# A nanobody against a chagasin-domain protein

Our target was a *Chryseobacterium* protein containing a proteinase inhibitor I42 chagasin domain. The site combined beta strands with their neighboring loops, offering both hydrophobic and charged side chains.

The target sequence: MKKIISLLALLPSALLFSQQLTGVGFQKGENESWAINVDLSTKQNVIVSYPVLGCAGKWHLIKDEGKKILFKEVIEEGVDQCTPTGFVTLVKDEISPSAYRFYIYEKKEDKIPYAIGILEGK

The starting nanobody, 124 residues long: QVQLQESGGGLVQPGGSLRLSCAASGFTGKVLKQSWVRQAPGEGREWVSDIKSASGSTFYADSVKGRFTIARDNVKNTLYLLMDSLKSDDTAVYYCARTVVVKGGEEFAGEVHWGQGTQVTVSS

Predicted structure:
Amino acid sequence: MKKIISLLALLPSALLFSQQLTGVGFQKGENESWAINVDLSTKQNVIVSYPVLGCAGKWHLIKDEGKKILFKEVIEEGVDQCTPTGFVTLVKDEISPSAYRFYIYEKKEDKIPYAIGILEGK
Amino acid sequence: QVQLQESGGGLVQPGGSLRLSCAASGFTGKVLKQSWVRQAPGEGREWVSDIKSASGSTFYADSVKGRFTIARDNVKNTLYLLMDSLKSDDTAVYYCARTVVVKGGEEFAGEVHWGQGTQVTVSS
């Protein structure tokens, strides 16, 4: 009974297991791109790294609207190399089925992000 | 102002090859990725291939892996799709698309731009 319900819940989680995304981003006012790696194994605790910038941290889930997912980014390693906190909007790409666009804002209500990029999984 | 123009489509026999080109002009922003997408008669659009602009990493739909190759020429500002071992199922209008970062005034946003398409017909 309840174990069957738990197995059905696992099916959605299995679709999200081990989602490794890689991508590139651009910061406002900068010419050079930077690499980004995202481990989207669960939406509640996403691990992010910026190997070129030299920092890493986590995206904490704020809201999942399906095609659009909001996170709070908190940098935990290399904090002097990157903006320590931010708000991330992850949007399913309109072209590629395994790709996402991301937008990073300083404040939740900001209209203009300070970084934009794309992530893609295998 | 910005334009993507595909060329190189045509009629080809099964097992044949084609090279599609997509010439870009008028773009001033940073390019995040370039894509090929196709649409067969009576069907929705089907993603074919991506190339990430910074890394040059390439990605393919399972239906075309091993047969199609995406490539770019940054000097000519042209995207290519090299298609080998063509099948009747590859018959479609092929579109290129460019995902870019647009800057201007207070704008800092991502946009997708599409070409007009080129017809590929694989028929015996």
């Amino acid at each position: 009974m309840k174990k069957i319900i738990s197995l059905l819940a696992l099916l959605p989680s299995a679709l999200l297991f081990s989602q490794q995304l890689t991508g590139v981003g651009f910061q406002k006012g900068e010419n050079e791109s930077w690499a980004i790696n995202v481990d989207l194994s669960t939406k509640q605790n996403v691990i992010v790294s910026y190997p070129v910038l030299g920092c890493a941290g986590k995206w904490h889930l704020i809201k999942d609207e399906g095609k659009k997912i909001l996170f709070k980014e908190v940098i935990e390693e290399g904090v002097d190399q990157c903006t320590p906190t931010g708000f991330v909007t992850l949007v399913k790409d309109e072209i590629s089925p395994s790709a996402y666009r991301f937008y990073i804002y300083e404040k939740k209500e900001d209209k203009i992000p300070y970084a934009i990029g794309i992530l893609e999984g295998k | 102002q910005v334009q993507l123009q595909e060329s190189g489509g045509g009629l080809v026999q099964p097992g044949g090859s084609l090279r599609l080109s997509c010439a870009a002009s008028g773009f001033t922003g940073k390019v995040l990725k370039q894509s090929w997408v196709r649409q067969a008669p009576g069907e929705g659009r089907e993603w074919v291939s991506d190339i990430k602009s910074a890394s040059g990493s390439t990605f393919y739909a399972d239906s075309v892996k091993g047969r199609f190759t995406i490539a770019r020429d940054n000097v000519k500002n042209t995207l290519y799709l090299l298609m080998d071992s063509l099948k009747s199922d590859d018959t479609a209008v092929y579109y290129c698309a460019r995902t870019v970062v647009v800057k201007g005034g207070e704008e800092f946003a991502g946009e997708v731009h599409w070409g007009q398409g080129t017809q590929v017909t694989v028929s015996s």

Every structure and every shift in binding was computed, and none was checked by experiment. Residues were numbered sequentially along each chain, without an antibody scheme. Each candidate was built from, and compared with, the best design so far, which we'll call the incumbent.

## CDR3, CDR1 and the surface opposite

We began with K103D in CDR3. The starting nanobody could not be placed reliably, so Lys103 had no assignable partners. The modelled interaction gained greatly in strength, and this candidate became the incumbent. Asp103 lay against target Lys28, formed a salt bridge with it, and hydrogen-bonded to the Gly29 backbone. Removing a positive charge beside a target lysine probably helped.

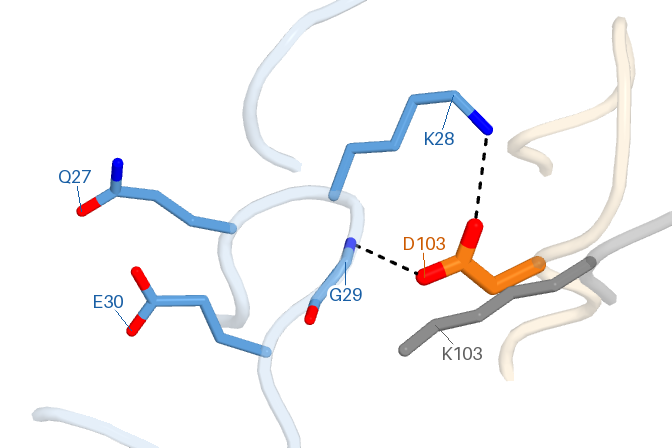
K103D beside target Lys28 and Gly29, with the old side chain gray, the new one orange and target residues blue. Dashes in these pictures mark polar contacts in a single prediction; some don't hold up in repeat predictions, and the text doesn't count them.

D103S then replaced that aspartate, the partner of target Lys28 and Gly29. The predicted effect on binding was detrimental, so Asp103 stayed. Serine found no lasting contact, suggesting that the aspartate's interactions mattered in this background.

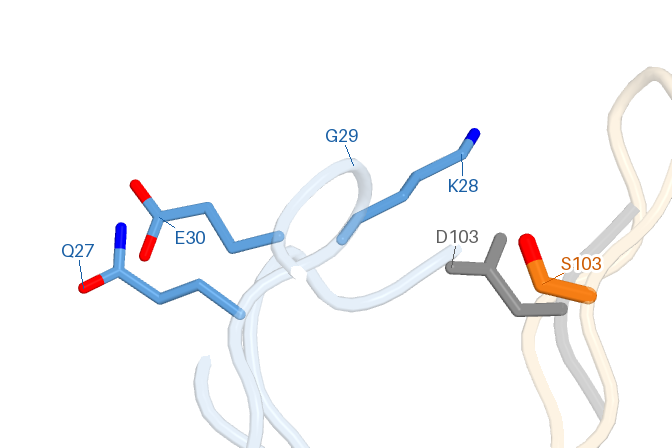
D103S beside target Lys28 and Gly29.

V112K changed a CDR3 valine resting on target Glu94 and Ile95. This candidate's computed affinity sank far below the incumbent's. No reliable pose remained, perhaps because a long, positive side chain fitted poorly near target Ile95 and Arg101.

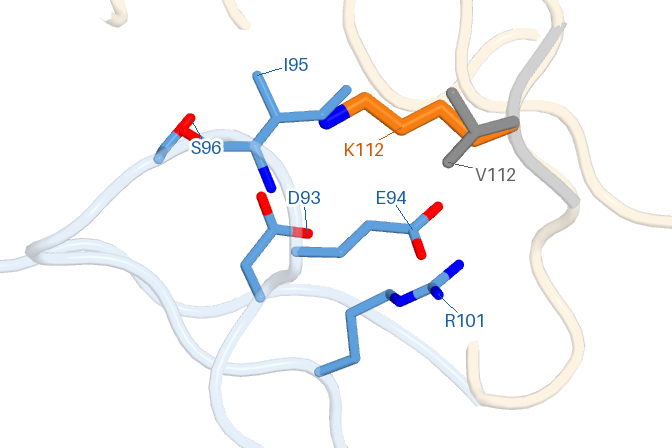
V112K laid onto the earlier pose, near target Glu94, Ile95 and Arg101.

Next came L32G in CDR1, where leucine touched target Phe26, Gly117 and Ile118. The predicted verdict was a severely impaired binder. The complex could no longer be modelled with confidence. Glycine presumably removed hydrophobic packing and may also have loosened the loop.

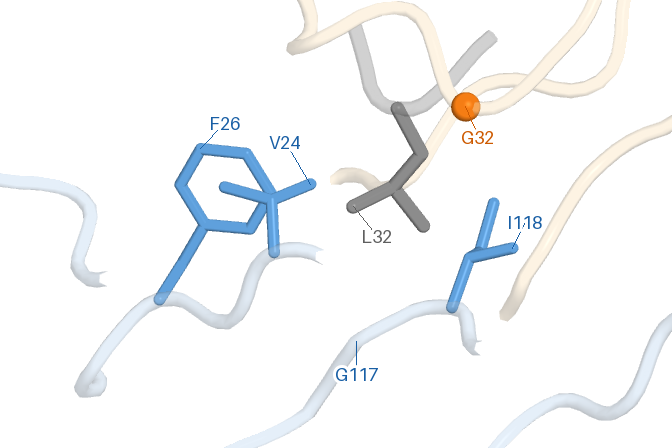
L32G near target Phe26, Gly117 and Ile118.

V112T revisited the valine against target Glu94 and Ile95. The modelled interaction gained strength over the incumbent, and the swap was kept. Threonine still met Ile95 and added a hydrogen bond to target Arg101, so a hydroxyl on a valine-sized side chain apparently suited this partly polar spot. Elsewhere, binder Asp50 and Lys52 gained packing while Leu32 and Asp103 lost some.

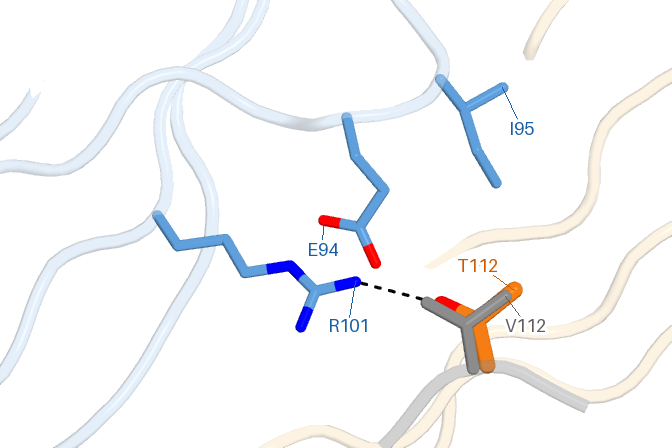
V112T near target Glu94, Ile95 and Arg101.

## CDR2, CDR1 and the target's strands

K52F replaced a CDR2 lysine lying against target Gly23 and Ile118. Its predicted effect on binding was favorable, and it joined the incumbent. Phe52 covered target Ala99, Ile118 and Glu120, where a ring plausibly packed better than a flexible, charged chain. Among other shifts, binder Leu32 regained Ile118, and binder Asp50 no longer crowded the similarly charged Glu120.

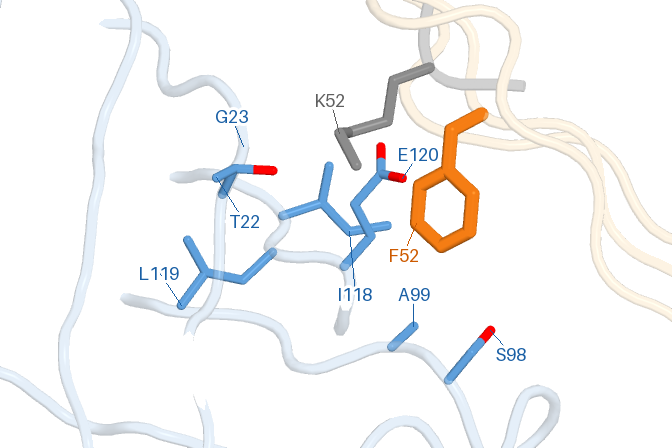
K52F near target Ala99, Ile118 and Glu120.

F59V shrank a CDR2 ring that only grazed target Ser98, Glu120 and Gly121. Expected affinity stayed about level, and the incumbent stood. Valine made no persistent contact, so the ring had probably contributed little.

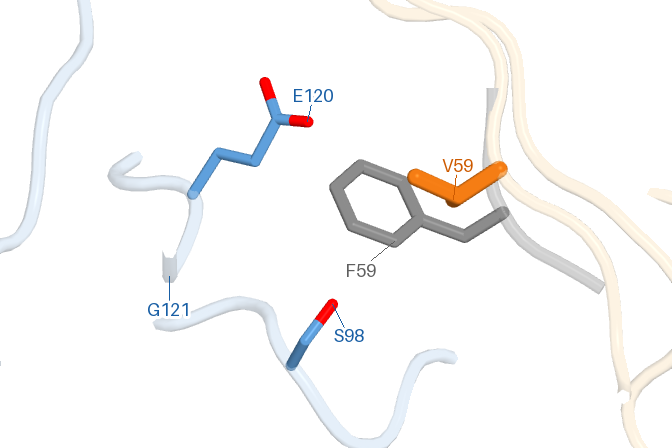
F59V near target Ser98, Glu120 and Gly121.

With K30F, we turned to a CDR1 lysine touching target Phe26 and Asn31. The computed verdict was an equivalent binder, and the swap was set aside. The new ring met only Phe26; any benefit there may have been offset by losing Asn31.

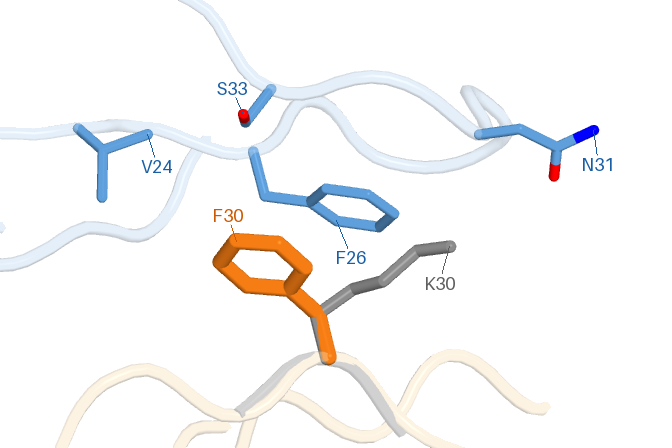
K30F near target Phe26 and Asn31.

F59N put an amide where the CDR2 ring brushed target Ser98, Glu120 and Gly121. The modelled interaction roughly kept the incumbent's strength, and Phe59 stayed. Asparagine just reached Glu120, again suggesting a tolerant, peripheral position.

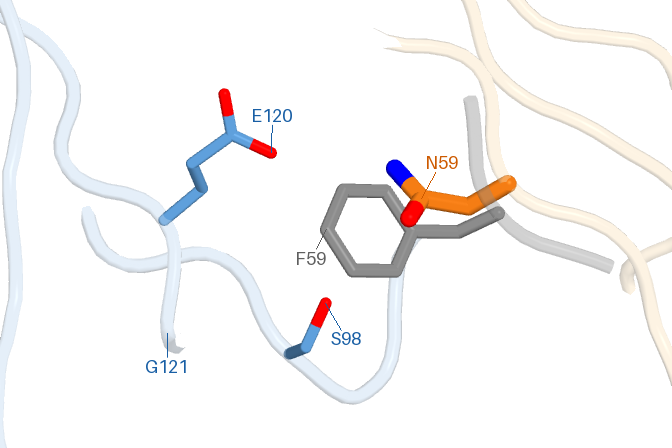
F59N near target Ser98, Glu120 and Gly121.

D50Y enlarged a CDR2 residue that hydrogen-bonded to target Ser96. The predicted effect on binding was strongly detrimental. Yet tyrosine leaned on Ser96 and hydrogen-bonded to both the backbone and side chain of target Ser98, and further contacts appeared elsewhere. Those contacts did not explain the loss, though the ring's bulk may have been hard to accommodate.

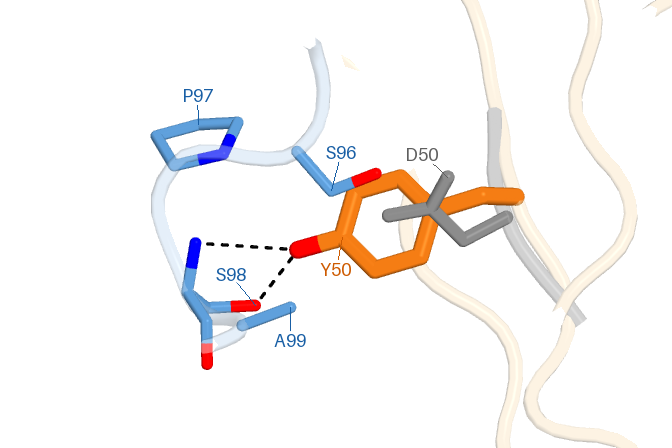
D50Y near target Ser96, Pro97 and Ser98.

## Around target Lys28, Asp93 and Arg101

D103V removed the CDR3 aspartate engaging target Lys28 and the Gly29 backbone. Computed affinity remained about level with the incumbent's, so Asp103 was retained. Valine held no steady contact, and binder Gly105 lost its backbone hydrogen bond to Lys28. The salt bridge thus seemed dispensable here, and avoiding lysine may have mattered more. The contacts did not explain why serine had fared worse in an earlier background.

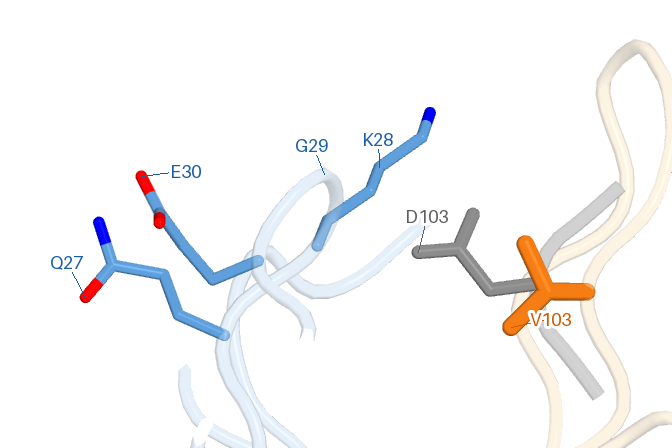
D103V beside target Lys28 and Gly29.

K33N and T99W came together. In CDR1, Lys33 formed a salt bridge with target Asp93, hydrogen-bonded to Ser96 and lay against Ser96 and Ile118; in CDR3, Thr99 skimmed target Arg101. The predicted verdict was a much poorer binder, and no dependable pose emerged. Losing the lysine's network was a likely cause, but neither swap was tested alone.

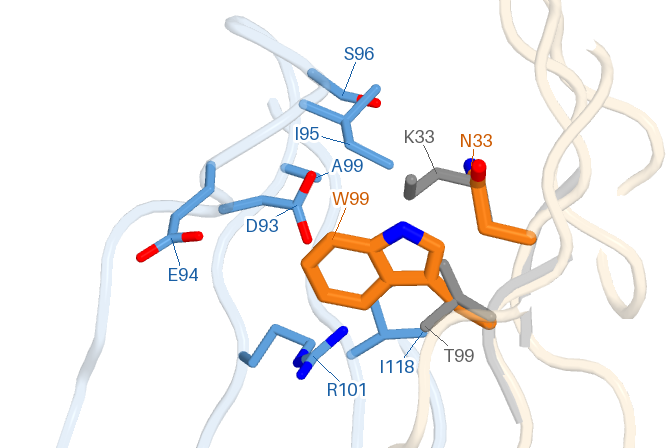
K33N and T99W laid onto the earlier pose, near target Asp93, Ser96, Arg101 and Ile118.

K30I and T99L changed the CDR1 lysine on target Phe26 and Asn31, along with the threonine skimming Arg101. The modelled interaction grew stronger, and both swaps entered the incumbent. Ile30 kept both partners, while Leu99 settled against Arg101. Binder Glu107 gained a backbone hydrogen bond to target Lys28, and binder Phe108 reached Phe26. Closer nonpolar packing may have helped, though the credit belonged to the pair.

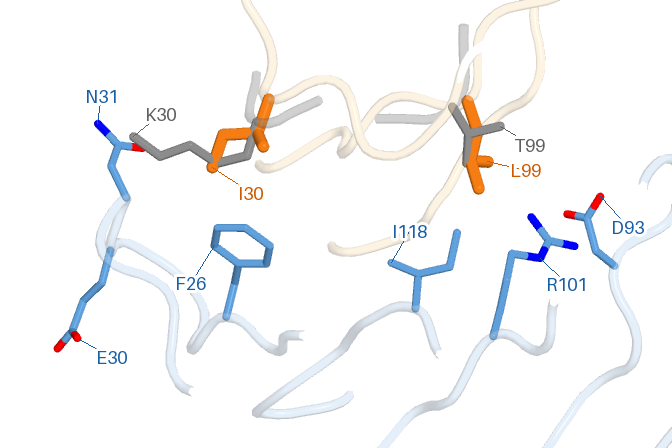
K30I and T99L near target Phe26, Asn31 and Arg101.

## The CDR3 tip and the CDR2 flank

E106Y replaced a CDR3 glutamate resting on target Ile112. The predicted effect on binding was neutral, leaving the incumbent in place. Tyrosine only brushed Ile112, and binder Gly105 lost its backbone bond to target Lys28. The ring apparently found little useful surface.

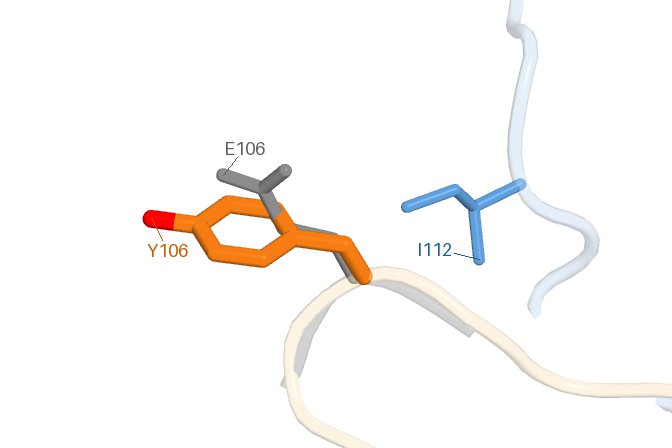
E106Y beside target Ile112.

F52K and A54R altered CDR2, where Phe52 covered target Ala99, Ile118 and Glu120, and Ala54 touched target Val24. Expected affinity fell below the incumbent's. Lys52 met Val24 and Ile118 and formed a salt bridge with Glu120. Arg54 reached target Val24, Ser33 and Trp34, hydrogen-bonding to the Ser33 backbone. However, binder Leu32 came away from target Phe26 and Ile118. Lost hydrophobic packing probably outweighed the new bonds, consistent with K52F, although the arginine's share remained unknown.

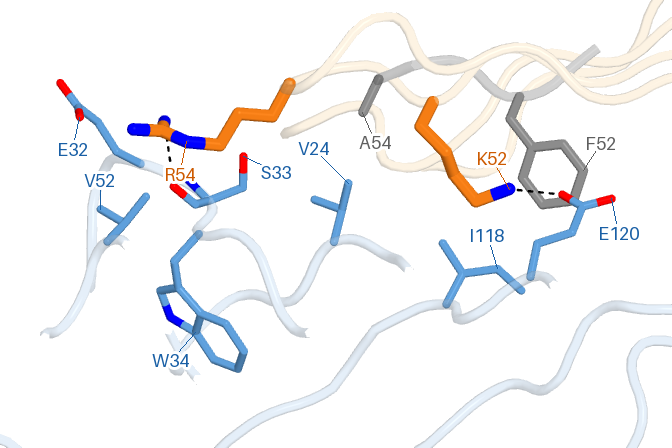
F52K and A54R near target Val24, Ser33, Trp34, Ile118 and Glu120.

S57T added a methyl group to a CDR2 serine hydrogen-bonded to target Glu120. The computed verdict was a comparable binder, so Ser57 stayed. Threonine preserved the bond and added packing on Glu120, seemingly to little effect.

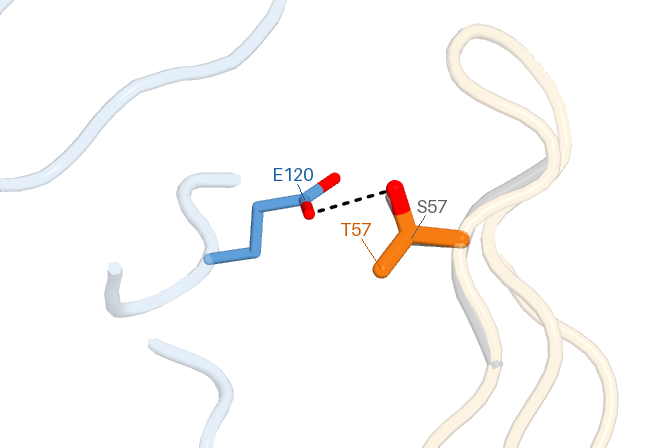
S57T beside target Glu120.

F108Y modified a CDR3 ring nestled between two target stretches, Phe26 to Lys28 and Pro113 to Ile116. The modelled interaction held about the same strength, and Phe108 remained. Tyrosine hydrogen-bonded to the backbones of target Phe26, Gln27 and Lys28, but its packing on Phe26 disappeared, as did binder Glu107's bond to Lys28. Gains and losses may have cancelled.

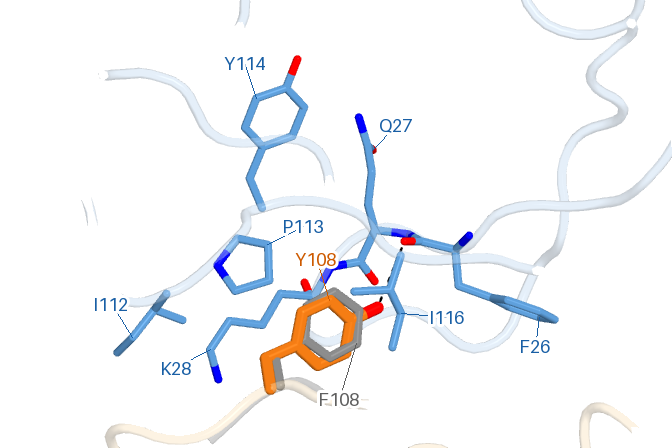
F108Y among target Phe26, Gln27, Lys28, Pro113, Tyr114 and Ile116.

F52T and F59H replaced two CDR2 rings, the first on target Ala99, Ile118 and Glu120, the second now on Ser98 and Glu120. The predicted effect on binding was unfavorable. Both new residues hydrogen-bonded to Glu120, but binder Leu32 and Lys33 lost packing, and binder Asp50 again approached that glutamate's negative charge. Given the tolerance at position 59, losing Phe52 was the likelier cause, though it was not isolated.

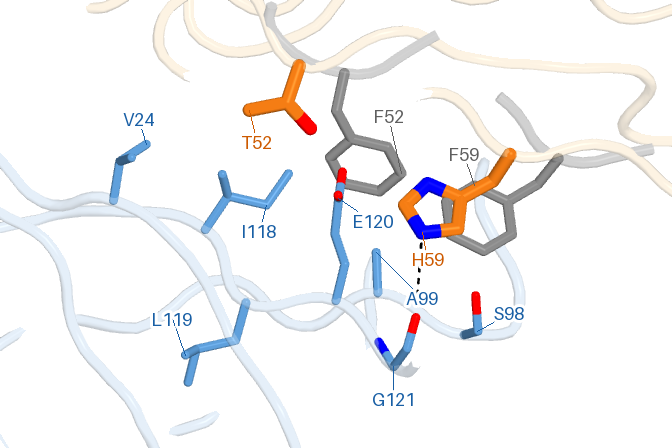
F52T and F59H near target Ser98, Ala99, Ile118 and Glu120.

## The whole interface

The best design carried K30I, K52F, T99L, K103D and V112T. It had a confidently modelled interface and was predicted to bind far better than the start.

Its sequence: QVQLQESGGGLVQPGGSLRLSCAASGFTGIVLKQSWVRQAPGEGREWVSDIFSASGSTFYADSVKGRFTIARDNVKNTLYLLMDSLKSDDTAVYYCARLVVVDGGEEFAGETHWGQGTQVTVSS

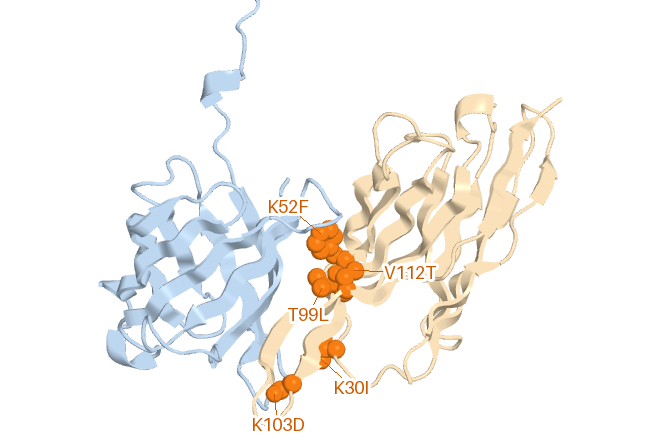
The final complex, with the target pale blue, the binder pale orange and side chains differing from the start as orange spheres.

So what did this target want? The predictions favored hydrophobic cover for its strands: binder Leu32 over target Phe26 and Ile118, binder Phe52 over Ala99 and Ile118, and either phenylalanine or tyrosine at binder position 108. The aliphatic Ile30 and Leu99 were favored as a pair.

Around that core, they favored specific polar side chains. Binder Lys33 paired with target Asp93, and the compact Asp50 with target Ser96. Position 112 preferred threonine, whose hydrogen bond had moved from target Arg101 to Glu94 in the final model. Binder Asp103 complemented target Lys28, although valine later served about as well. Binder positions 57, 59 and 106 tolerated the single swaps tried.

The predictions argued against lysine at binder positions 52, 103 and 112, glycine at 32, tyrosine at 50, and K33N combined with T99W. They also discouraged trading hydrophobic packing around target Ile118 for extra polar bonds.